The target is an SRPBCC family protein from Bacteria: MDDGFAHITSVHSSCMPEKAFARLSDLSQLTDWNFNLKEIQMMGENLARGVLKLNGESILIRLSMDQEMRILHFHLGNSMDSLIPRIMIRVLSHSFQGESTTGCVITMIAWKVAGMDEERWRGLKAAHEYEILQIKAILESKEC

The binder is a nanobody, and its starting sequence is: EVQLVESGGGLVQAGGSLRLSCVASGITSRLDGMAWYRQPPGNERDWVATIIKEFLFYADSVKGRFTVSRDNAKNTLYLQMNSLEPEDTATYYCWDQRRLIWGQGTLVTVSS

A model of the two together, with the target as the first chain:
Amino acid sequence: MDDGFAHITSVHSSCMPEKAFARLSDLSQLTDWNFNLKEIQMMGENLARGVLKLNGESILIRLSMDQEMRILHFHLGNSMDSLIPRIMIRVLSHSFQGESTTGCVITMIAWKVAGMDEERWRGLKAAHEYEILQIKAILESKEC
Amino acid sequence: EVQLVESGGGLVQAGGSLRLSCVASGITSRLDGMAWYRQPPGNERDWVATIIKEFLFYADSVKGRFTVSRDNAKNTLYLQMNSLEPEDTATYYCWDQRRLIWGQGTLVTVSS
């Protein structure tokens, strides 16, 4: 049974966990891997305004971080008072899994919002499955 | 390694149609997460269309006129362009988002 509330994608990467975390926490480069975002304008260290590719609308994006656990929380909304958590990314070092090699596991969680139609949600899930592979490609095409 | 080669561009009158092809060589698996972009003369590249799995995404300026599709047996991505307008004049590029590679482009000129 699939209640449709969340979608989870995961990938292994040879990139060092601290470098992967730093790269993914840079809101100014979010368009490099996020499918539905065509423009981003920084408004502060952890706040940006984005323009959506699919409908041209703008959104606010706030990033909350836990650096020790390497968790990234992306909150989206039309105003500062309406920001809700939509995406979480966790970077987990391979050393926590008992591996002797460097690297990390990157897990992305996307949450469905109330009122989102099912076709839109299915399309977002497909895009997120592609985005996690894009993240791996970017991290491994750069110095890590 | 992987190379993307576009073809099918040319000169066409307004209202006409063209079908562009992008052949992906060096890929032995799925053709997924692919896109078309275009660069009008003297301008930046603009997003046109993307295919991810069975989902098709289009820029507002081309919805209803352009259709993206693929043939995995031929490793080919297509862009069917109908009801062409002079503003569609551009070099059209194939983009593989997973591998971060561009094709060389094919020029489309729409005369009024």

Everything said here about better or worse binding is read from interfaces in predicted structures, so both the structures and the outcomes are computed, not measured.

### Mutant 1: Q97A

We begin in CDR3 of the nanobody, with a change from glutamine to alanine at position 97. Predicted binding is unchanged, so the starting design remains the current lead. Q97 rests against the target's Y130 and Q134, and its backbone hydrogen-bonds to Y130. A97 keeps only the contact with Y130, while L100, further along the loop, picks up the target's A137. Alanine is small and has no polar group to offer, so losing Q134 is no surprise. The new contact at L100 may make up for some of that loss.

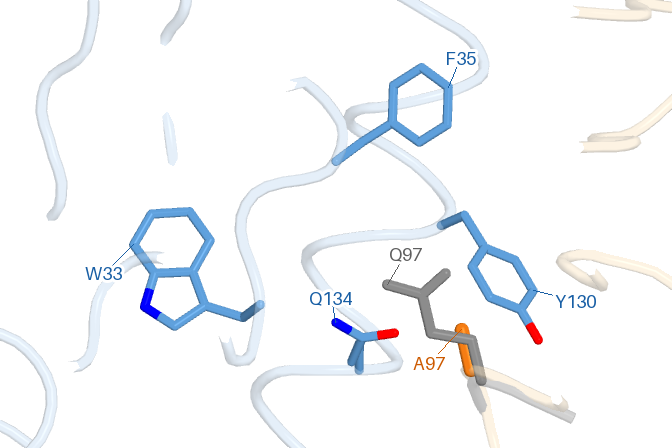
Close-up of Q97A, with the old side chain in gray, the new one in orange and the target's W33, F35, Y130 and Q134 in blue. These views use one predicted model apiece and draw its polar contacts as dashes; the text counts only contacts that most of the models share.

### Mutant 2: F57Y

Next is CDR2, where phenylalanine 57 becomes tyrosine. This mutant is predicted to bind worse, and the current lead stays as it is. F57 sits against the target's F35 and L54, an aromatic ring on a greasy patch. Y57 keeps the ring and adds a hydroxyl, but the model can't place it with confidence, so neither contact can be counted on. One possible reason is that the added polarity sits less easily beside F35 and L54 in this version of the binder.

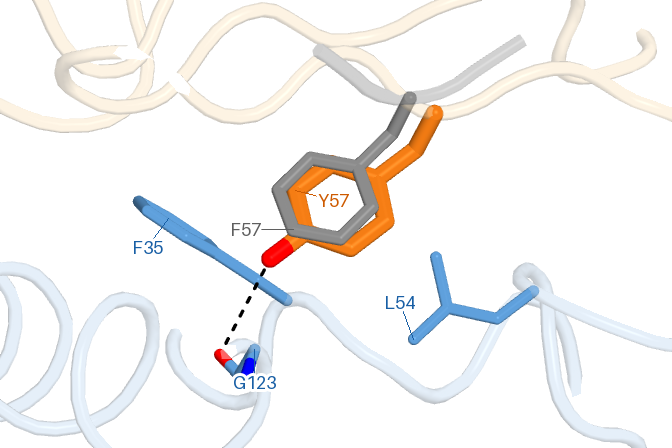
Close-up of F57Y, with the target's F35, L54 and G123 drawn.

### Mutant 3: G33F

Position 33 is in CDR1, and here glycine gives way to phenylalanine. Predicted binding is improved, and G33F becomes the current lead. G33 has no side chain and hardly meets the target's Y130. F33 reaches E129, Y130 and L133, all on one helix of the target. The surroundings shift too: W47 now touches F35, T50 touches Y130, and the side chain of Q97 hydrogen-bonds to the backbone of Y130. Two contacts disappear, I52 with A127 and R98 with Y130. The likely reason for the gain is that a large aromatic side chain covers target surface that glycine leaves bare.

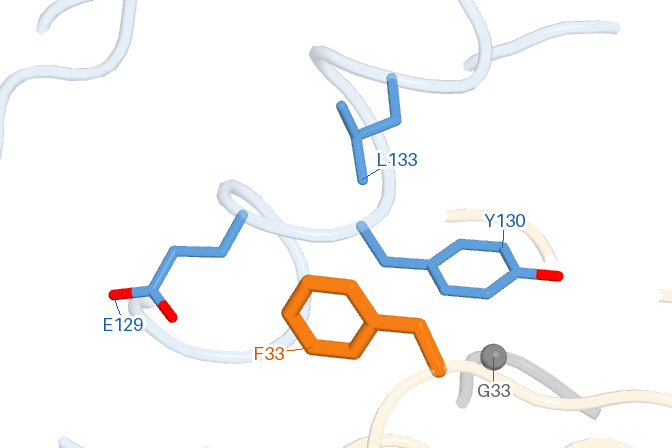
Close-up of G33F, with the target's E129, Y130 and L133 drawn.

### Mutant 4: W95Q

Back in CDR3, tryptophan 95 is swapped for glutamine. The predicted effect is negative, and the current lead is kept. W95 itself only grazes the target's Y130, and Q95 has no lasting contact at all. The larger losses are at its neighbors: T50 no longer meets Y130, and Q97 loses both its hydrogen bond to the backbone of Y130 and its contact with L133. This suggests that W95 matters less for what it touches than for its bulk, which may help hold the binding loops in place.

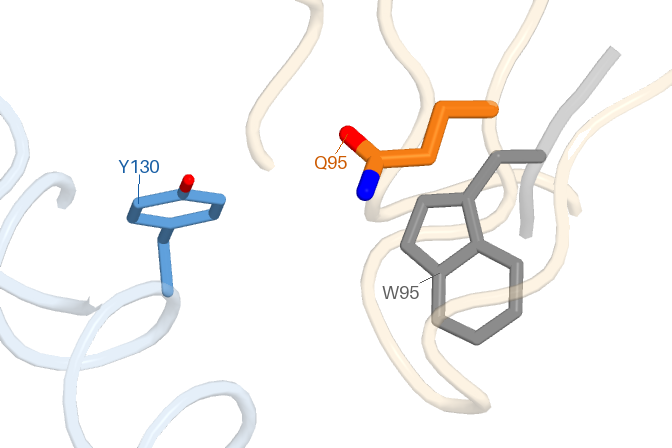
Close-up of W95Q, with the target's Y130 drawn.

### Mutant 5: I52F

In CDR2, isoleucine 52 becomes phenylalanine. This change is predicted to destabilize the complex by a wide margin, so G33F is still the lead. I52 lies against the target's F35, A126 and Y130, a snug, greasy setting. F52 is just as greasy but bulkier, and the model finds no reliable position for it. Size is the probable problem: there may be no room for a full ring here.

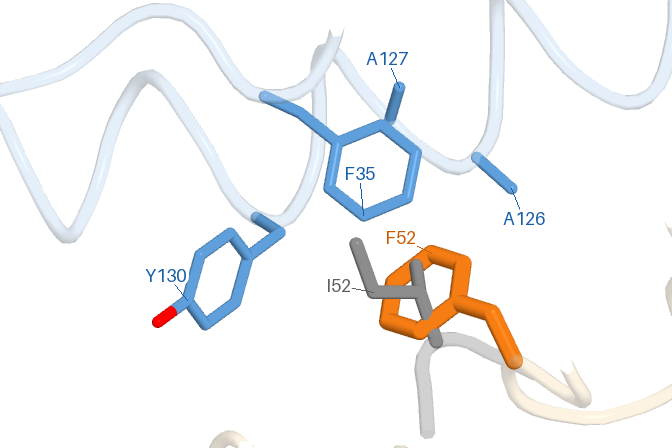
Close-up of I52F, with the target's F35, A126, A127 and Y130 drawn.

### Mutant 6: F57Y

This is the same change as in the second mutant, now made in a binder that carries F33. This time it is predicted to bind better, and it joins G33F in the current lead. F57 touches the target's F35, K53 and L54; Y57 holds on to F35 and L54 and gives up K53. The count of contacts doesn't explain the gain. What differs from the earlier attempt is F33, so the value of this hydroxyl seems to depend on how the rest of the binder sits.

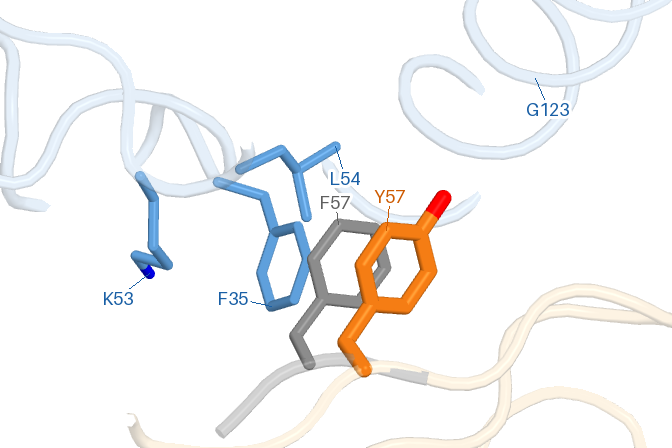
Close-up of F57Y in the binder carrying F33, with the target's F35, K53, L54 and G123 drawn.

### Mutant 7: W95Q

Glutamine at position 95 returns, now alongside Y57. It is computed to be strongly unfavorable, and the current lead doesn't move. Again W95 gives up little direct contact, and again its neighbors suffer: T50 loses Y130, and Q97 loses L133 and its bond to the backbone of Y130. Q97 does form a hydrogen bond to the side chain of Y130, and R98 gains L133, but these don't compensate. The loss of tryptophan's bulk remains a reasonable explanation.

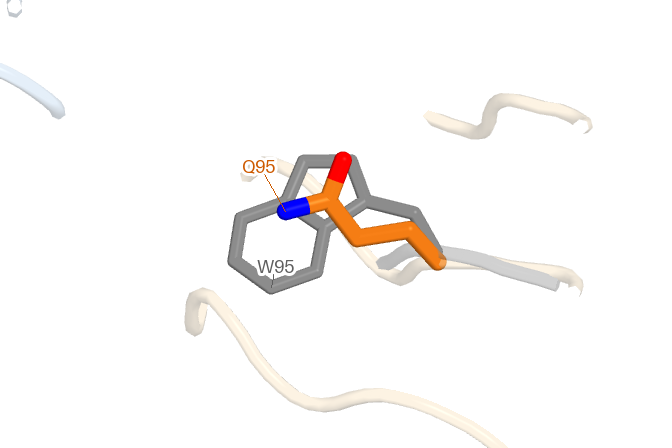
Close-up of W95Q, with the old binder laid onto the new pose and no target residue near enough to be drawn.

### Mutant 8: Y57M

At position 57, tyrosine now becomes methionine. Predicted binding is sharply reduced, and Y57 stays in the lead. Y57 rests on the target's F35 and L54, whereas M57 has no position the model trusts. Methionine is greasy enough for this patch but has no ring, which points to aromaticity as the feature that counts beside F35.

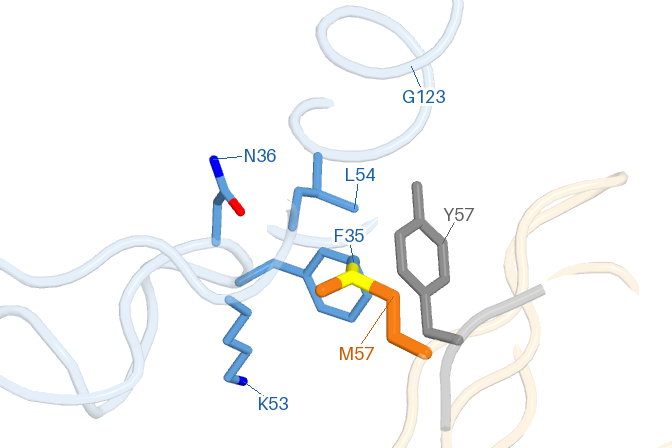
Close-up of Y57M, with the target's F35, N36, K53, L54 and G123 drawn.

### Mutant 9: L100I

Near the end of CDR3, leucine 100 is changed to isoleucine. Predicted binding holds steady, and the current lead is left alone. L100 touches the target's A137, and so does I100, while Q97 gains a contact with Q134. The two side chains are equally greasy and equal in size, so a near-tie makes sense.

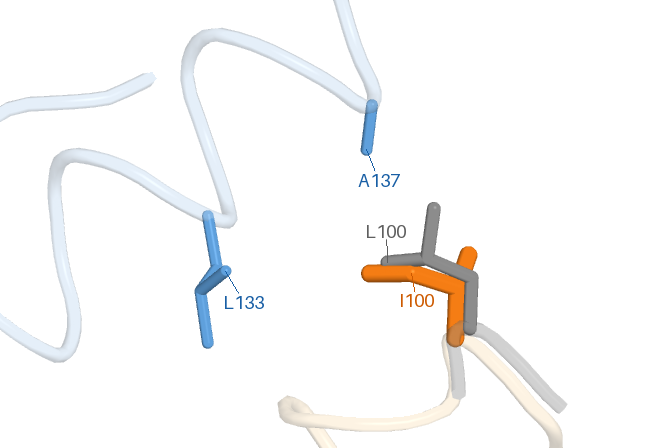
Close-up of L100I, with the target's L133 and A137 drawn.

### Mutant 10: L100M

At the same position, leucine is now replaced by methionine. The change is computed to be favorable, and M100 enters the current lead beside F33 and Y57. The listed contact is the same before and after, the target's A137, so contacts alone don't account for the improvement. Methionine is longer and more flexible than leucine, and may simply settle better against this part of the helix.

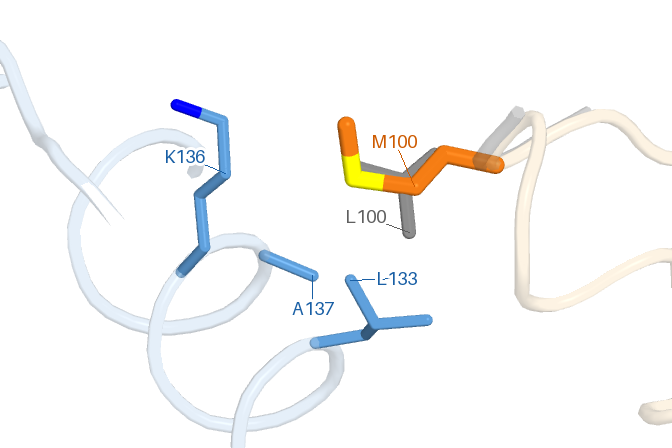
Close-up of L100M, with the target's L133, K136 and A137 drawn.

### Mutant 11: W95Q

Once more tryptophan 95 becomes glutamine, this time with M100 in place. The complex is predicted to be much less stable, and the lead is retained. T50 loses Y130 and Q97 loses its hydrogen bond to the backbone of Y130, as before. The salt bridge between the binder's D60 and the target's K38 goes as well, and a new contact from R98 to L133 is little consolation. Small, polar glutamine looks like a poor stand-in for a large aromatic ring.

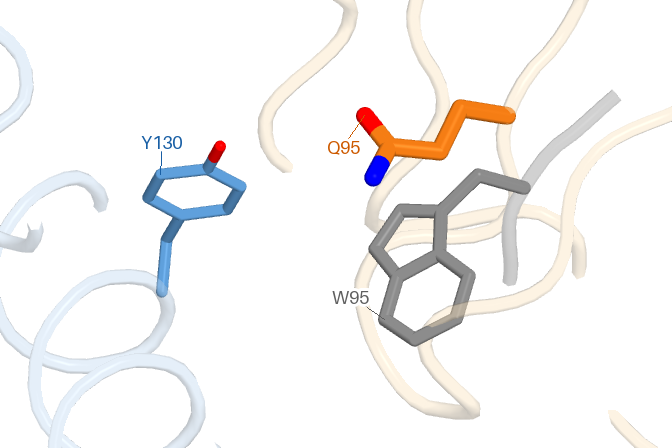
Close-up of W95Q in the binder carrying M100, with the target's Y130 drawn.

### Mutant 12: I52L

Isoleucine 52 becomes leucine, about as gentle a change as one can make. Even so, this mutant is predicted to bind far worse, and I52 is kept. L52 holds every target contact that I52 has, F35, A126 and Y130, and adds A127. The trouble shows up nearby: T50 drops Y130, and the hydrogen bond from Q97 moves from the backbone of Y130 to its side chain. Size and greasiness are matched, so the shape of the side chain is the likeliest culprit.

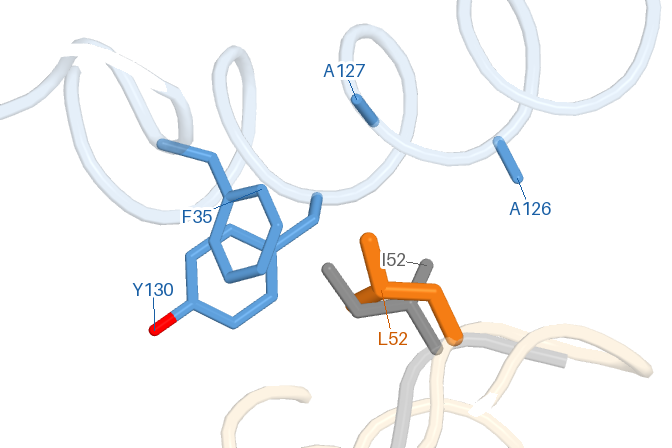
Close-up of I52L, with the target's F35, A126, A127 and Y130 drawn.

### Mutant 13: W95F

Here tryptophan 95 becomes phenylalanine, so the side chain stays aromatic. The predicted effect is negative, and large; the current lead stands. F95 has no steady contact with the target, and Q97 loses both L133 and its bond to the backbone of Y130. Since phenylalanine keeps a ring but is smaller, aromatic character alone seems not to be enough, and tryptophan's full size probably matters.

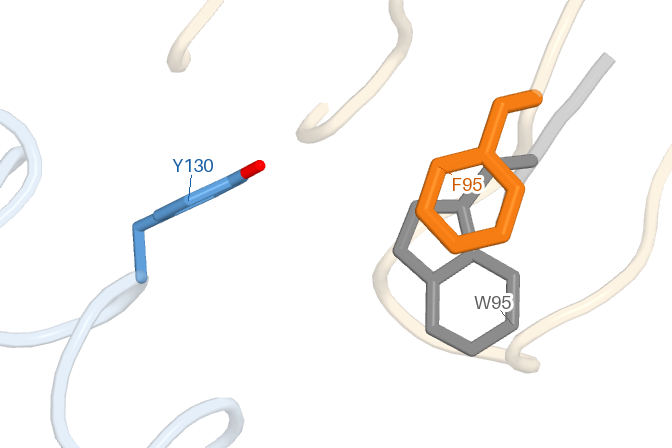
Close-up of W95F, with the target's Y130 drawn.

### Mutant 14: I52Q

Position 52 now receives glutamine. Predicted binding falls steeply, and the lead is unchanged. I52 meets F35, A126 and Y130, but Q52 can't be placed with confidence. A polar side chain is probably ill at ease in this greasy spot.

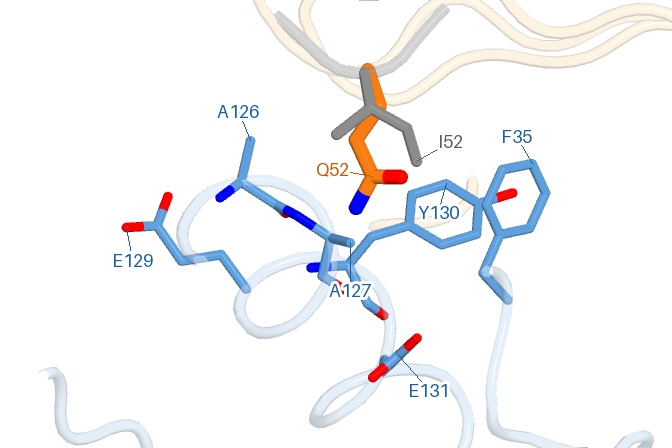
Close-up of I52Q, laid onto the earlier design's pose, with the target's F35, A126, A127, E129, Y130 and E131 drawn.

### Mutant 15: R30S

In CDR1, arginine 30 becomes serine. Predicted binding stays level, and R30 remains in the lead. Neither side chain has a steady contact with the target, so removing the positive charge appears to cost nothing and gain nothing.

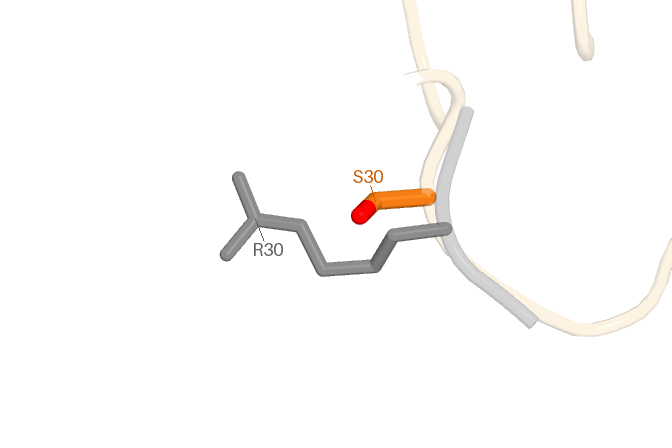
Close-up of R30S, with no target residue near enough to be drawn.

### Mutant 16: F33Y

Finally, phenylalanine 33 becomes tyrosine. This is predicted to destabilize the complex badly, and F33 is kept. Y33 still touches the target's E129 and Y130 and even gains a hydrogen bond to E129, but it loses L133. The new polar contact apparently doesn't repay what the purely greasy ring provides.

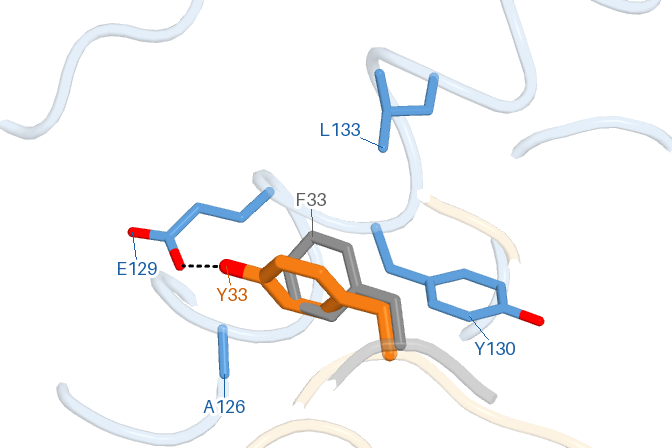
Close-up of F33Y, with the target's A126, E129, Y130 and L133 drawn.

### Where the lead ends up

The best design carries G33F, F57Y and L100M, and is predicted to bind far better than the start, with a moderately confident interface: EVQLVESGGGLVQAGGSLRLSCVASGITSRLDFMAWYRQPPGNERDWVATIIKEFLYYADSVKGRFTVSRDNAKNTLYLQMNSLEPEDTATYYCWDQRRMIWGQGTLVTVSS

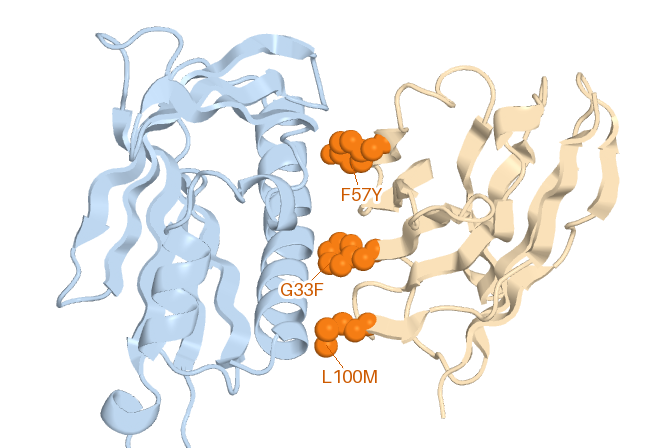
The whole complex of the best design, target in pale blue and binder in pale orange, with the side chains that differ from the start shown as orange spheres.

### What this target wants from a binder

The predictions favor a greasy, well-fitted surface against the target's helix from E119 to A137 and the nearby loop residues F35, K53 and L54.

Position 33 wants phenylalanine, which covers E129, Y130 and L133; glycine leaves them exposed, and tyrosine's hydroxyl is costly. Position 52 wants isoleucine exactly, since larger, polar and even closely similar side chains all fare much worse. Position 57 wants an aromatic ring beside F35. Tyrosine is favored there once F33 is present, but not before, and methionine is to be avoided. Position 95 wants tryptophan, although it barely meets the target, and both replacements are predicted to hurt.

Position 100 is more forgiving: leucine and isoleucine are level, and methionine is favored. Position 97 tolerates alanine in the starting design, but it wasn't tested again after Q97 gained new contacts. Position 30 seems free to vary.

Charge also has a place at the edges. In the best design, the binder's K53 pairs with the target's E129, E54 with R122 and D60 with K38. None of these was changed directly, so keeping them is sensible caution, not a tested lesson.